User: The target is the HTH-type transcriptional activator RhaR from Pseudomonas.

Target sequence: MAQLHLTVALAPASEPRKSGIGGLSPQRERRVKQLILERLGESLEVTELAQACSLSRSHFSRAFKCSTGLSPQDWIRTQRIARAKLLIQHTGLSLTQISLECGFCDQAHFCHMFTRSEGINPFAWRCQAMRELKNQRPQPTTF

Starting binder sequence: PPIDEEQRRLIRQGREGFRRALPEATDAEIDELVDLYMLAQYGEFSPEQKERFLSIVRRVLERAR

The predicted pose of the binder on its target:
Amino acid sequence: MAQLHLTVALAPASEPRKSGIGGLSPQRERRVKQLILERLGESLEVTELAQACSLSRSHFSRAFKCSTGLSPQDWIRTQRIARAKLLIQHTGLSLTQISLECGFCDQAHFCHMFTRSEGINPFAWRCQAMRELKNQRPQPTTF
Amino acid sequence: PPIDEEQRRLIRQGREGFRRALPEATDAEIDELVDLYMLAQYGEFSPEQKERFLSIVRRVLERAR
Repeated sequence: MAQLHLTVALAPASEPRKSGIGGLSPQRERRVKQLILERLGESLEVTELAQACSLSRSHFSRAFKCSTGLSPQDWIRTQRIARAKLLIQHTGLSLTQISLECGFCDQAHFCHMFTRSEGINPFAWRCQAMRELKNQRPQPTTF
Repeated sequence: PPIDEEQRRLIRQGREGFRRALPEATDAEIDELVDLYMLAQYGEFSPEQKERFLSIVRRVLERAR
């Protein structure tokens, strides 16, 4: 019935506090993520992100990974690929335009990184997305 | 220019990806898509190449009905 997203937390309710190994505060995490998302199409240096949090580069990288599970560089790459997927699905932009919009230095690098992330190249991803949309929208009167 | 190991890997991955995405495509259609994919690695994408790519995909999807 309506229990699709019900998650029963059977694990113990308490978890040890991570004393001495801190993630970013919620405010710093939100601020740095927003900064990354606003500047995805640009060059982003980890040192600049650390400075925005008033942290050293090494401290920032550890705290960011603690909070997000990913290094800053990997997190940025993940966001760039996620944006590329949205642009492939919702726009008619060329993959060259999409790669530049997402902050990749050229289309070959974009294709390489996208393939590592998704298991297929972005041209094939577009085909798969087109196929899935066709299968989800049966409209026999609109051919 | 000679095809190096990286280009051979890209061709292989391209064929596998397009075959998985478009199981109804013929081998000739897959070869065309891979050729377009390899041309795109040089950073030049023409409106003609885009339209050729899309026309192949549309043709395959119409046959799959």

Advisor: All structures and outcomes discussed here are computed predictions, with no binding measurements behind them.

User: What does Phe18→Trp/Arg20→Asn/Leu61→Asn do to the binder?

Advisor: Phe18 and Arg20 sit in helix 1 and Leu61 in helix 3. Their contacts are unknown because the starting design cannot be placed reliably on the target. The variant scores below the start. Its placement is also uncertain, so no contact explains the difference.

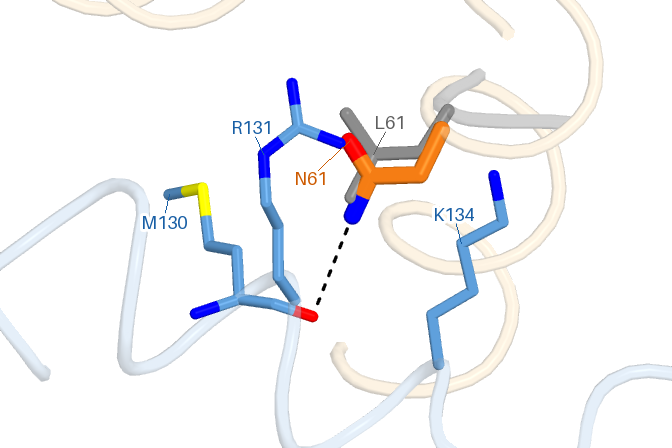
Leu61→Asn near target Met130, Arg131 and Lys134, with the old binder overlaid on the new pose, the old side chain gray, the new one orange and target residues blue. Each close-up shows one of several predicted models, with close polar atoms joined by dashes; a bond that most other predictions lack is treated as absent in the text.

User: What about Ala21→Gln?

Advisor: Ala21, in helix 1, has no established partner. Predicted affinity falls with the longer, polar side chain. There is still no dependable pose from which to read a cause.

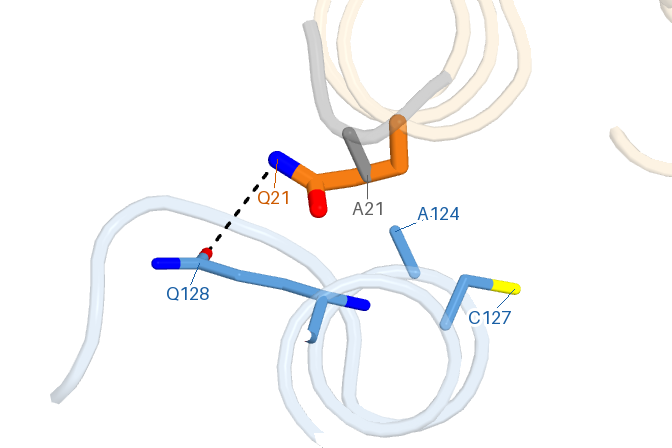
Ala21→Gln beside target Ala124, Cys127 and Gln128.

User: And Gly17→Leu?

Advisor: Gly17 is also in helix 1, with unknown contacts. Adding a hydrophobic side chain here is expected to reduce affinity. The complex remains uncertain, and the start is still the best design so far.

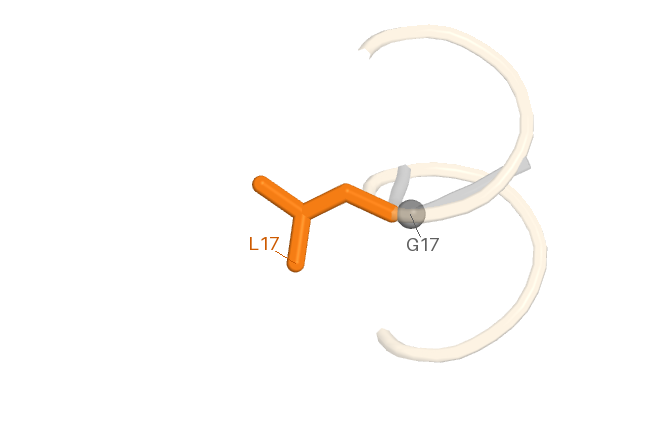
Gly17→Leu, with the old binder overlaid on the new pose and no target residue near enough to draw.

User: How does Gly17→Asp/Glu62→Asp fare?

Advisor: This adds a carboxylate to helix 1 and shortens an acidic side chain in helix 3, at positions without known partners. Predicted affinity rises sharply, making this the best design so far.

The binder now has a defined pose. Its Asp17 rests against target Ile120 and hydrogen bonds to the backbone and side chain of Asn121, while its Asp62 forms a salt bridge with target Lys134. These short acids plausibly anchor separate parts of the site, though this variant cannot divide the credit between them.

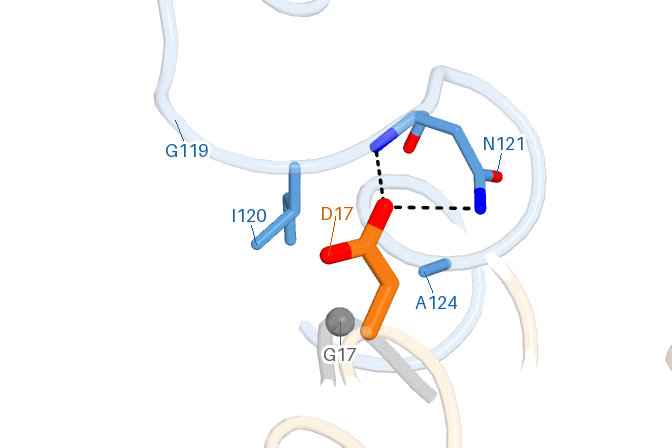
Gly17→Asp with target Gly119, Ile120, Asn121 and Ala124.

User: What happens with Asp17→His?

Advisor: Asp17 engages target Ile120 and Asn121. With histidine, the variant scores far below the best design so far, and the pose becomes unreliable. A compact carboxylate probably accepts hydrogen bonds from target Asn121 in a geometry that the larger ring cannot reproduce.

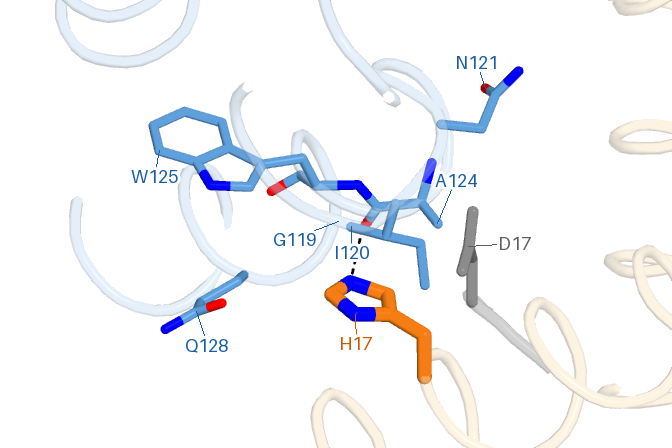
Asp17→His among target Ile120, Asn121, Ala124 and Trp125.

User: What about Gly14→Val/Leu36→Phe/Phe53→Ile?

Advisor: Gly14 in helix 1 grazes target Asn121, Leu36 in helix 2 grazes target Phe123, and Phe53 in helix 3 lies against target Phe123 and Cys127. Together the substitutions are expected to reduce affinity.

Val14 stays marginal, Phe36 has no lasting contact, and Ile53 meets target Phe143 instead. Binder Tyr37, Gln41 and Glu44 pick up target Cys111, Ala108 and Thr96, respectively, but binder Lys50 loses its hydrogen bond to target Gly92. Losing the aromatic packing at position 53 is a plausible cause, though it is not isolated.

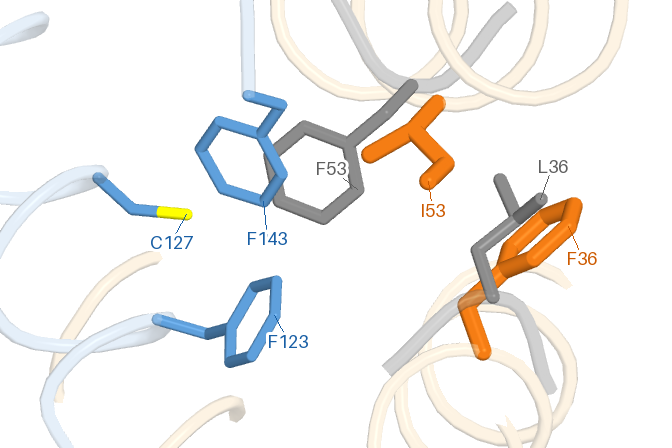
Phe53→Ile and Leu36→Phe with target Phe123, Cys127 and Phe143.

User: And Asp17→Thr/Leu22→Tyr/Asp62→Tyr?

Advisor: The aspartates bond to target Asn121 and Lys134, and Leu22, in the loop after helix 1, touches target Cys127. Predicted affinity falls steeply, and no trustworthy pose remains. Removing both acidic anchors may be responsible, although the bulkier loop residue could contribute.

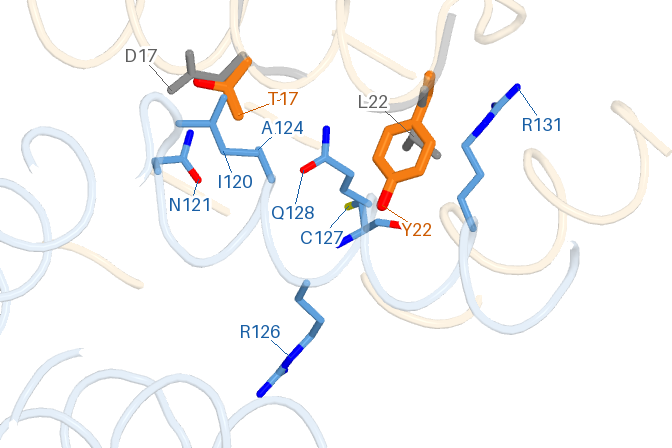
Asp17→Thr and Leu22→Tyr overlaid on the earlier pose, near target Ile120, Asn121, Cys127 and Arg131.

User: What does Pro23→Ile do?

Advisor: Pro23 sits in that same loop, against target Arg131. The variant scores far below the best design so far and cannot be placed with confidence. Proline restricts the backbone, so it may hold the turn in a shape that lines up the binder's helices.

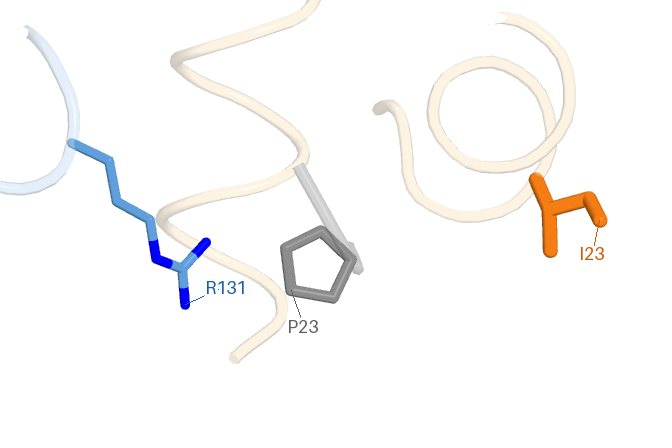
Pro23→Ile overlaid on the earlier pose, beside target Arg131.

User: How about Lys50→Phe?

Advisor: Lys50, in helix 3, touches target Gly92 and hydrogen bonds to its backbone. Predicted affinity rises, and Phe50 is carried forward. The ring lies against target Leu93, Ser94 and Arg126. Broader packing probably outweighs a hydrogen bond from a flexible lysine, which gives up motion and surrounding water to make it.

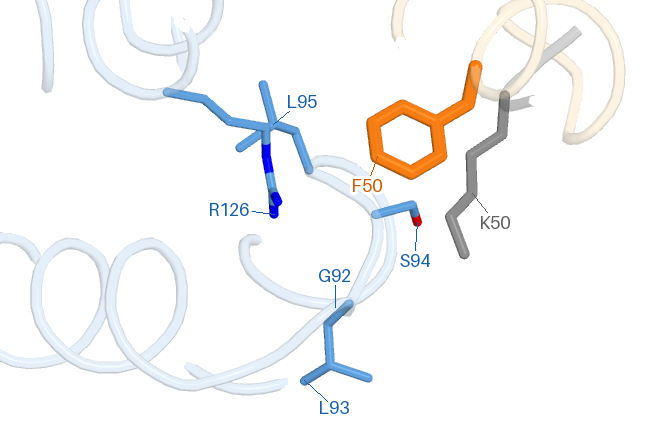
Lys50→Phe with target Gly92, Leu93, Ser94 and Arg126.

User: What comes of Phe18→Arg/Phe50→Tyr/Arg65→Tyr?

Advisor: Phe18 covers target Phe123, Ala124 and Cys127, Phe50 has the contacts just described, and the terminal Arg65 brushes target Lys134 and Asn135. This combination is expected to reduce affinity greatly, and it leaves the pose uncertain. Putting a charged arginine on a nonpolar patch is a likely cost, but the tyrosines cannot be judged separately.

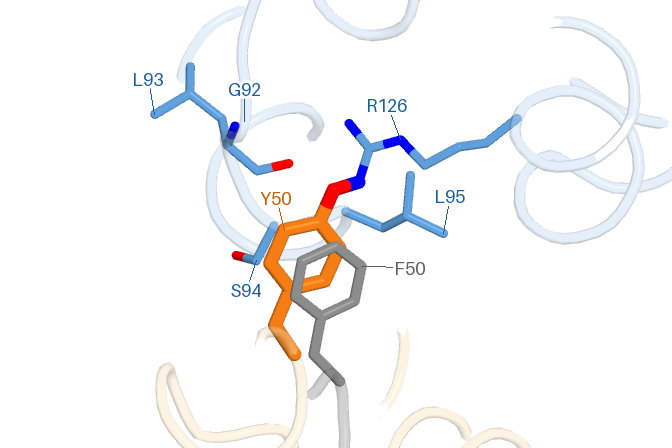
Phe50→Tyr near target Gly92, Leu93, Ser94 and Arg126.

User: And Ala21→Ile/Arg65→Asn?

Advisor: Ala21 now sits against target Ala124 and Gln128, while Arg65 only skims target Lys134 and Asn135. The pair scores below the best design so far.

Ile21 contacts target Cys127 and Gln128, and its backbone hydrogen bonds to target Arg131. Asn65 has no stable partner, and binder Pro23 leaves target Arg131. Isoleucine may be too large to settle on target Ala124, or the shorter terminal residue may be the cost.

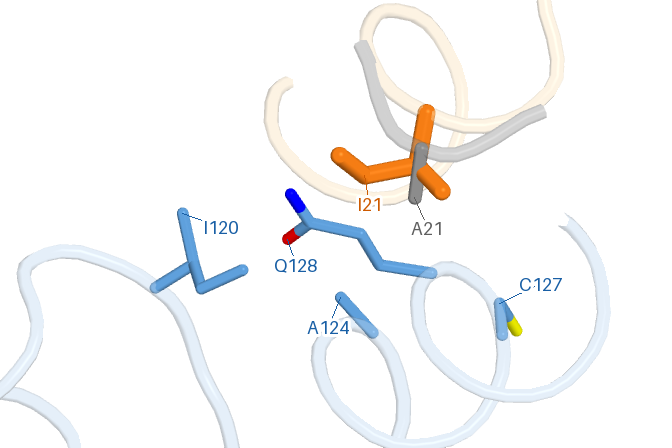
Ala21→Ile with target Ile120, Ala124, Cys127 and Gln128.

User: What about Leu22→Met/Phe53→Leu/Arg65→Tyr?

Advisor: Leu22 touches target Cys127, Phe53 spans target Phe123 and Cys127, and Arg65 lies loosely by target Lys134 and Asn135. Predicted affinity falls.

Met22 keeps its contact and, like binder Glu24, reaches target Arg131. Tyr65 hydrogen bonds to that arginine and rests on target Lys134 and Asn135. Leu53, however, retains only target Phe123. As with isoleucine earlier, the added contacts may not make up for the missing ring at position 53.

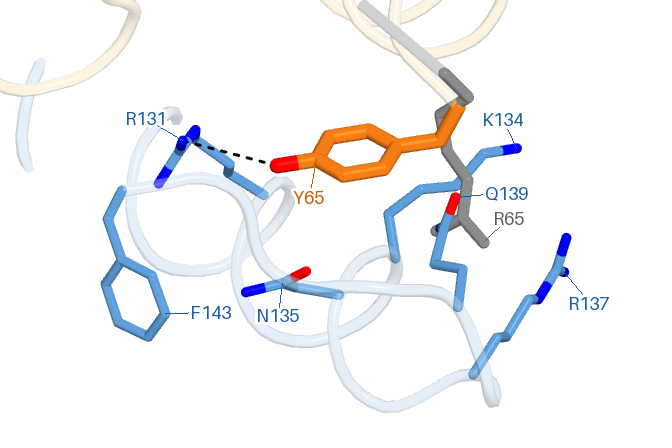
Arg65→Tyr near target Arg131, Lys134, Asn135 and Gln139.

User: How does Pro23→Tyr fare?

Advisor: Pro23 still leans on target Arg131. Tyrosine is expected to reduce affinity substantially, and the binder loses its defined placement. An aliphatic and an aromatic replacement behave alike, which suggests that proline's backbone constraint is what matters.

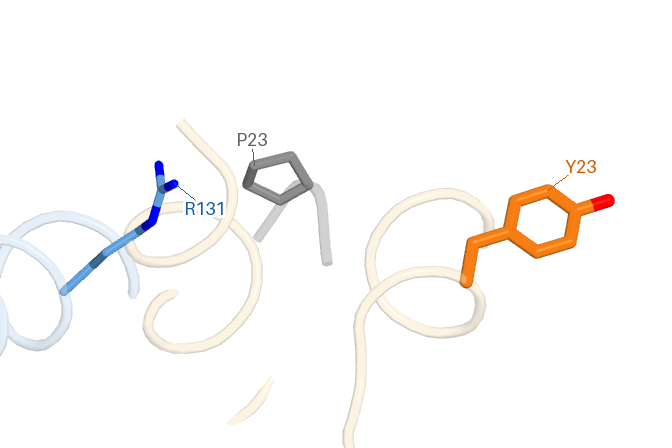
Pro23→Tyr overlaid on the earlier pose, beside target Arg131.

User: What happens with Phe45→Leu/Leu54→Met/Leu61→His?

Advisor: Phe45, in the loop before helix 3, touches target Phe123. Both leucines, in helix 3, meet target Met130, and Leu61 also lies along target Arg131 and Lys134. The variant scores far below the best design so far.

Leu45 keeps its partner, and Met54 adds target Arg126. His61 stays on target Met130 and Arg131, with a hydrogen bond from its backbone to Lys134. Binder Glu44 gains target Thr96, while binder Phe50 loses target Leu93. These modest shifts do not explain so large a drop, though polar histidine may suit target Met130 poorly.

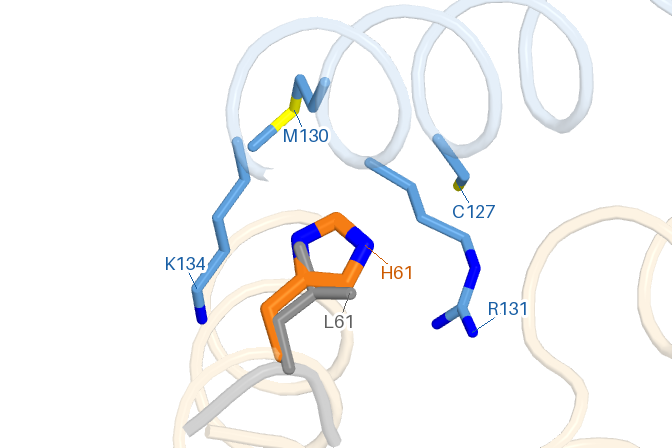
Leu61→His with target Cys127, Met130, Arg131 and Lys134.

User: And Ala21→Val/Gln41→Arg/Phe45→Tyr?

Advisor: Ala21 contacts target Ala124 and Gln128, Gln41 in helix 2 contacts target Cys111, and Phe45 contacts target Phe123. These substitutions are expected to enhance affinity, and all are kept.

Val21 retains both partners, unlike isoleucine, and its backbone bonds to target Arg131. Arg41 lies across target Leu95 and Cys111 and hydrogen bonds to Gln107 through both its own backbone and its side chain. Tyr45 stays on target Phe123. Binder Pro23 comes away from target Arg131, and binder Phe50 from target Leu93 and Ser94. Arginine's reach and valine's compact fit may both help, but neither is tested alone.

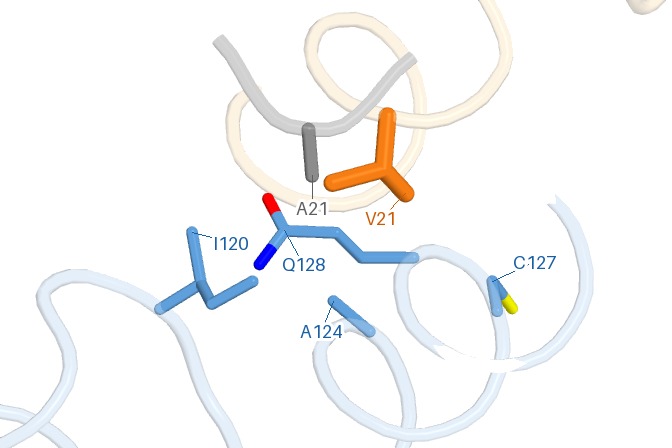
Ala21→Val with target Ile120, Ala124, Cys127 and Gln128.

User: What does Glu24→Leu/Tyr37→Thr/Asp62→Asn do?

Advisor: Loop residue Glu24 forms a salt bridge with target Arg131, as Asp62 does with target Lys134. Tyr37, in helix 2, covers target Leu95, Asn121 and Phase123's ring. Predicted affinity falls sharply, with no reliable pose left. Neutralizing acids that face basic residues and shrinking a broad aromatic contact could each be costly.

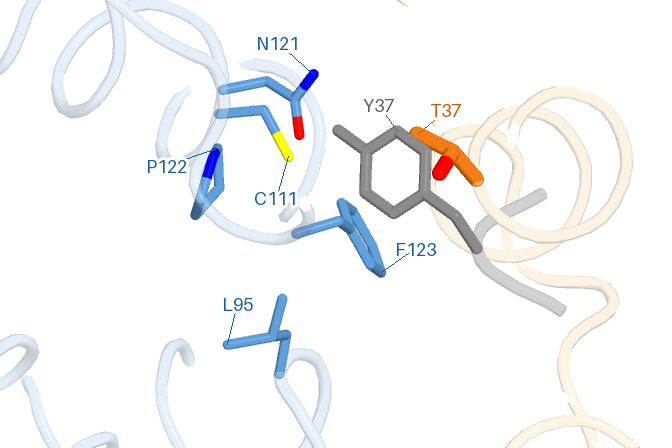
Tyr37→Thr among target Leu95, Cys111, Asn121, Pro122 and Phe123.

User: How about Ile3→Leu/Leu39→Ile/Gln49→Asp/Arg58→Asp?

Advisor: Ile3 near the N terminus, Leu39 in helix 2 and Gln49 in helix 3 have no persistent target contacts, and Arg58 in helix 3 just grazes target Met130. The variant scores above the best design so far and replaces it.

Asp58 forms a salt bridge with target Lys134, and binder Tyr37 gains target Pro122. The other new residues stay out of the interface. Reversing a positive charge near the lysine is the most direct explanation, although indirect effects of the accompanying substitutions remain possible.

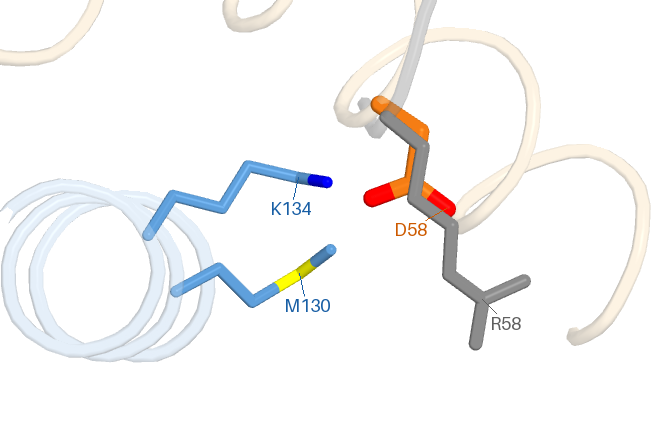
Arg58→Asp beside target Met130 and Lys134.

User: What about Arg41→Val/Phe50→His/Arg65→Gln?

Advisor: Arg41 engages target Leu95, Gln107 and Cys111, and Phe50 rests on target Gly92 and Arg126. Arg65 now bonds to the backbone of target Lys134 and touches Gln139. The combination is expected to reduce affinity.

Val41 meets target Ala108 and Cys111 without bonding to Gln107. His50 bonds to the backbone of target Gly92 and touches Ser94, while Gln65 only brushes target Lys134 and Asn135. Binder Tyr37 and Ala40 lose target Leu95, and Tyr37 also loses target Pro122. Looser packing along helix 2 may account for part of the decline.

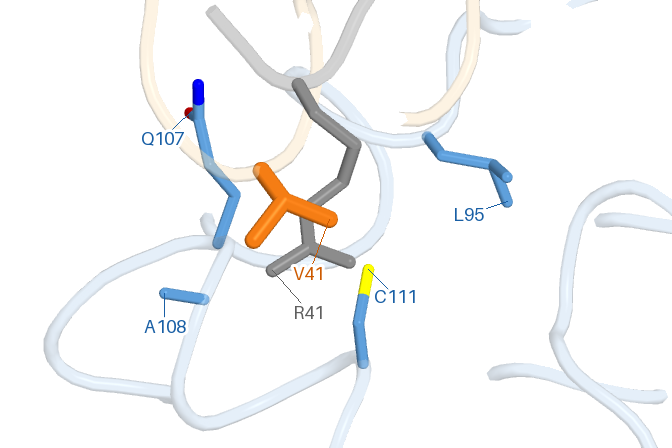
Arg41→Val with target Leu95, Gln107, Ala108 and Cys111.

User: And Tyr45→Met?

Advisor: Tyr45 lies against target Phe123. With methionine, predicted affinity falls. That contact survives, and binder Val21 and Arg65 gain packing against target Cys127 and Lys134, respectively. However, binder Tyr37 loses target Pro122, and binder Ala40 and Arg41 lose target Leu95. A rigid ring at position 45 may help seat helix 2 in a way that flexible methionine does not.

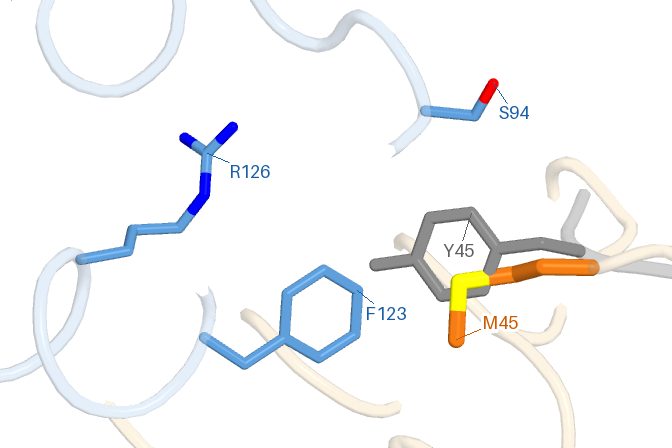
Tyr45→Met near target Ser94, Phe123 and Arg126.

User: Which design comes out best overall?

Advisor: It carries Ile3→Leu/Gly17→Asp/Ala21→Val/Leu39→Ile/Gln41→Arg/Phe45→Tyr/Gln49→Asp/Lys50→Phe/Arg58→Asp/Glu62→Asp. It scores far above the start, and its interface is predicted with confidence.

Final binder sequence: PPLDEEQRRLIRQGREDFRRVLPEATDAEIDELVDLYMIARYGEYSPEDFERFLSIVDRVLDRAR

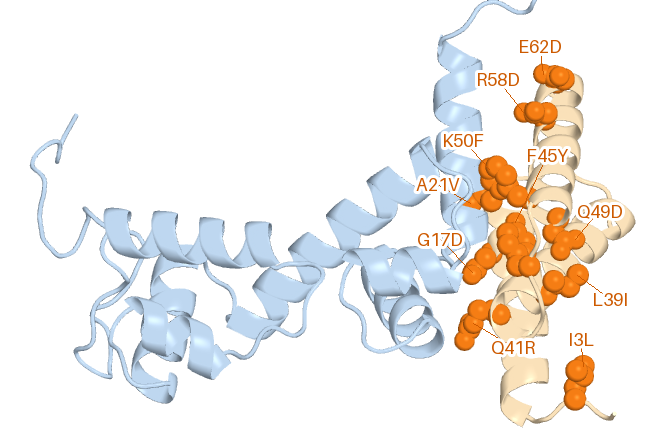
The whole final complex, with the target pale blue, the binder pale orange and side chains that differ from the start as orange spheres.

User: What does this target want from a binder?

Advisor: The predictions favor a nonpolar center with polar anchors around it. Binder aromatics at 18, 37, 45 and 53 gather around target Phe123, and binder Phe50 lies against target Arg126. Binder Leu22, Leu54, Val57 and Leu61 cover the patch formed by target Cys127 and Met130, while a compact valine at 21 fits over target Ala124.

Among the anchors, binder Asp17, bonded to target Asn121, has the clearest support. Binder acids at 24, 58 and 62 complement target Arg131 and Lys134, and binder Arg41 reaches target Gln107, although the evidence for these comes from combined substitutions.

The predictions argue most directly against replacing binder Asp17 or Pro23, or trading the ring at 45 for a flexible chain. More tentatively, they disfavor aliphatic residues at 53, side chains larger than valine at 21, small ones at 37 or 41, and charged or polar ones at 18 or 61.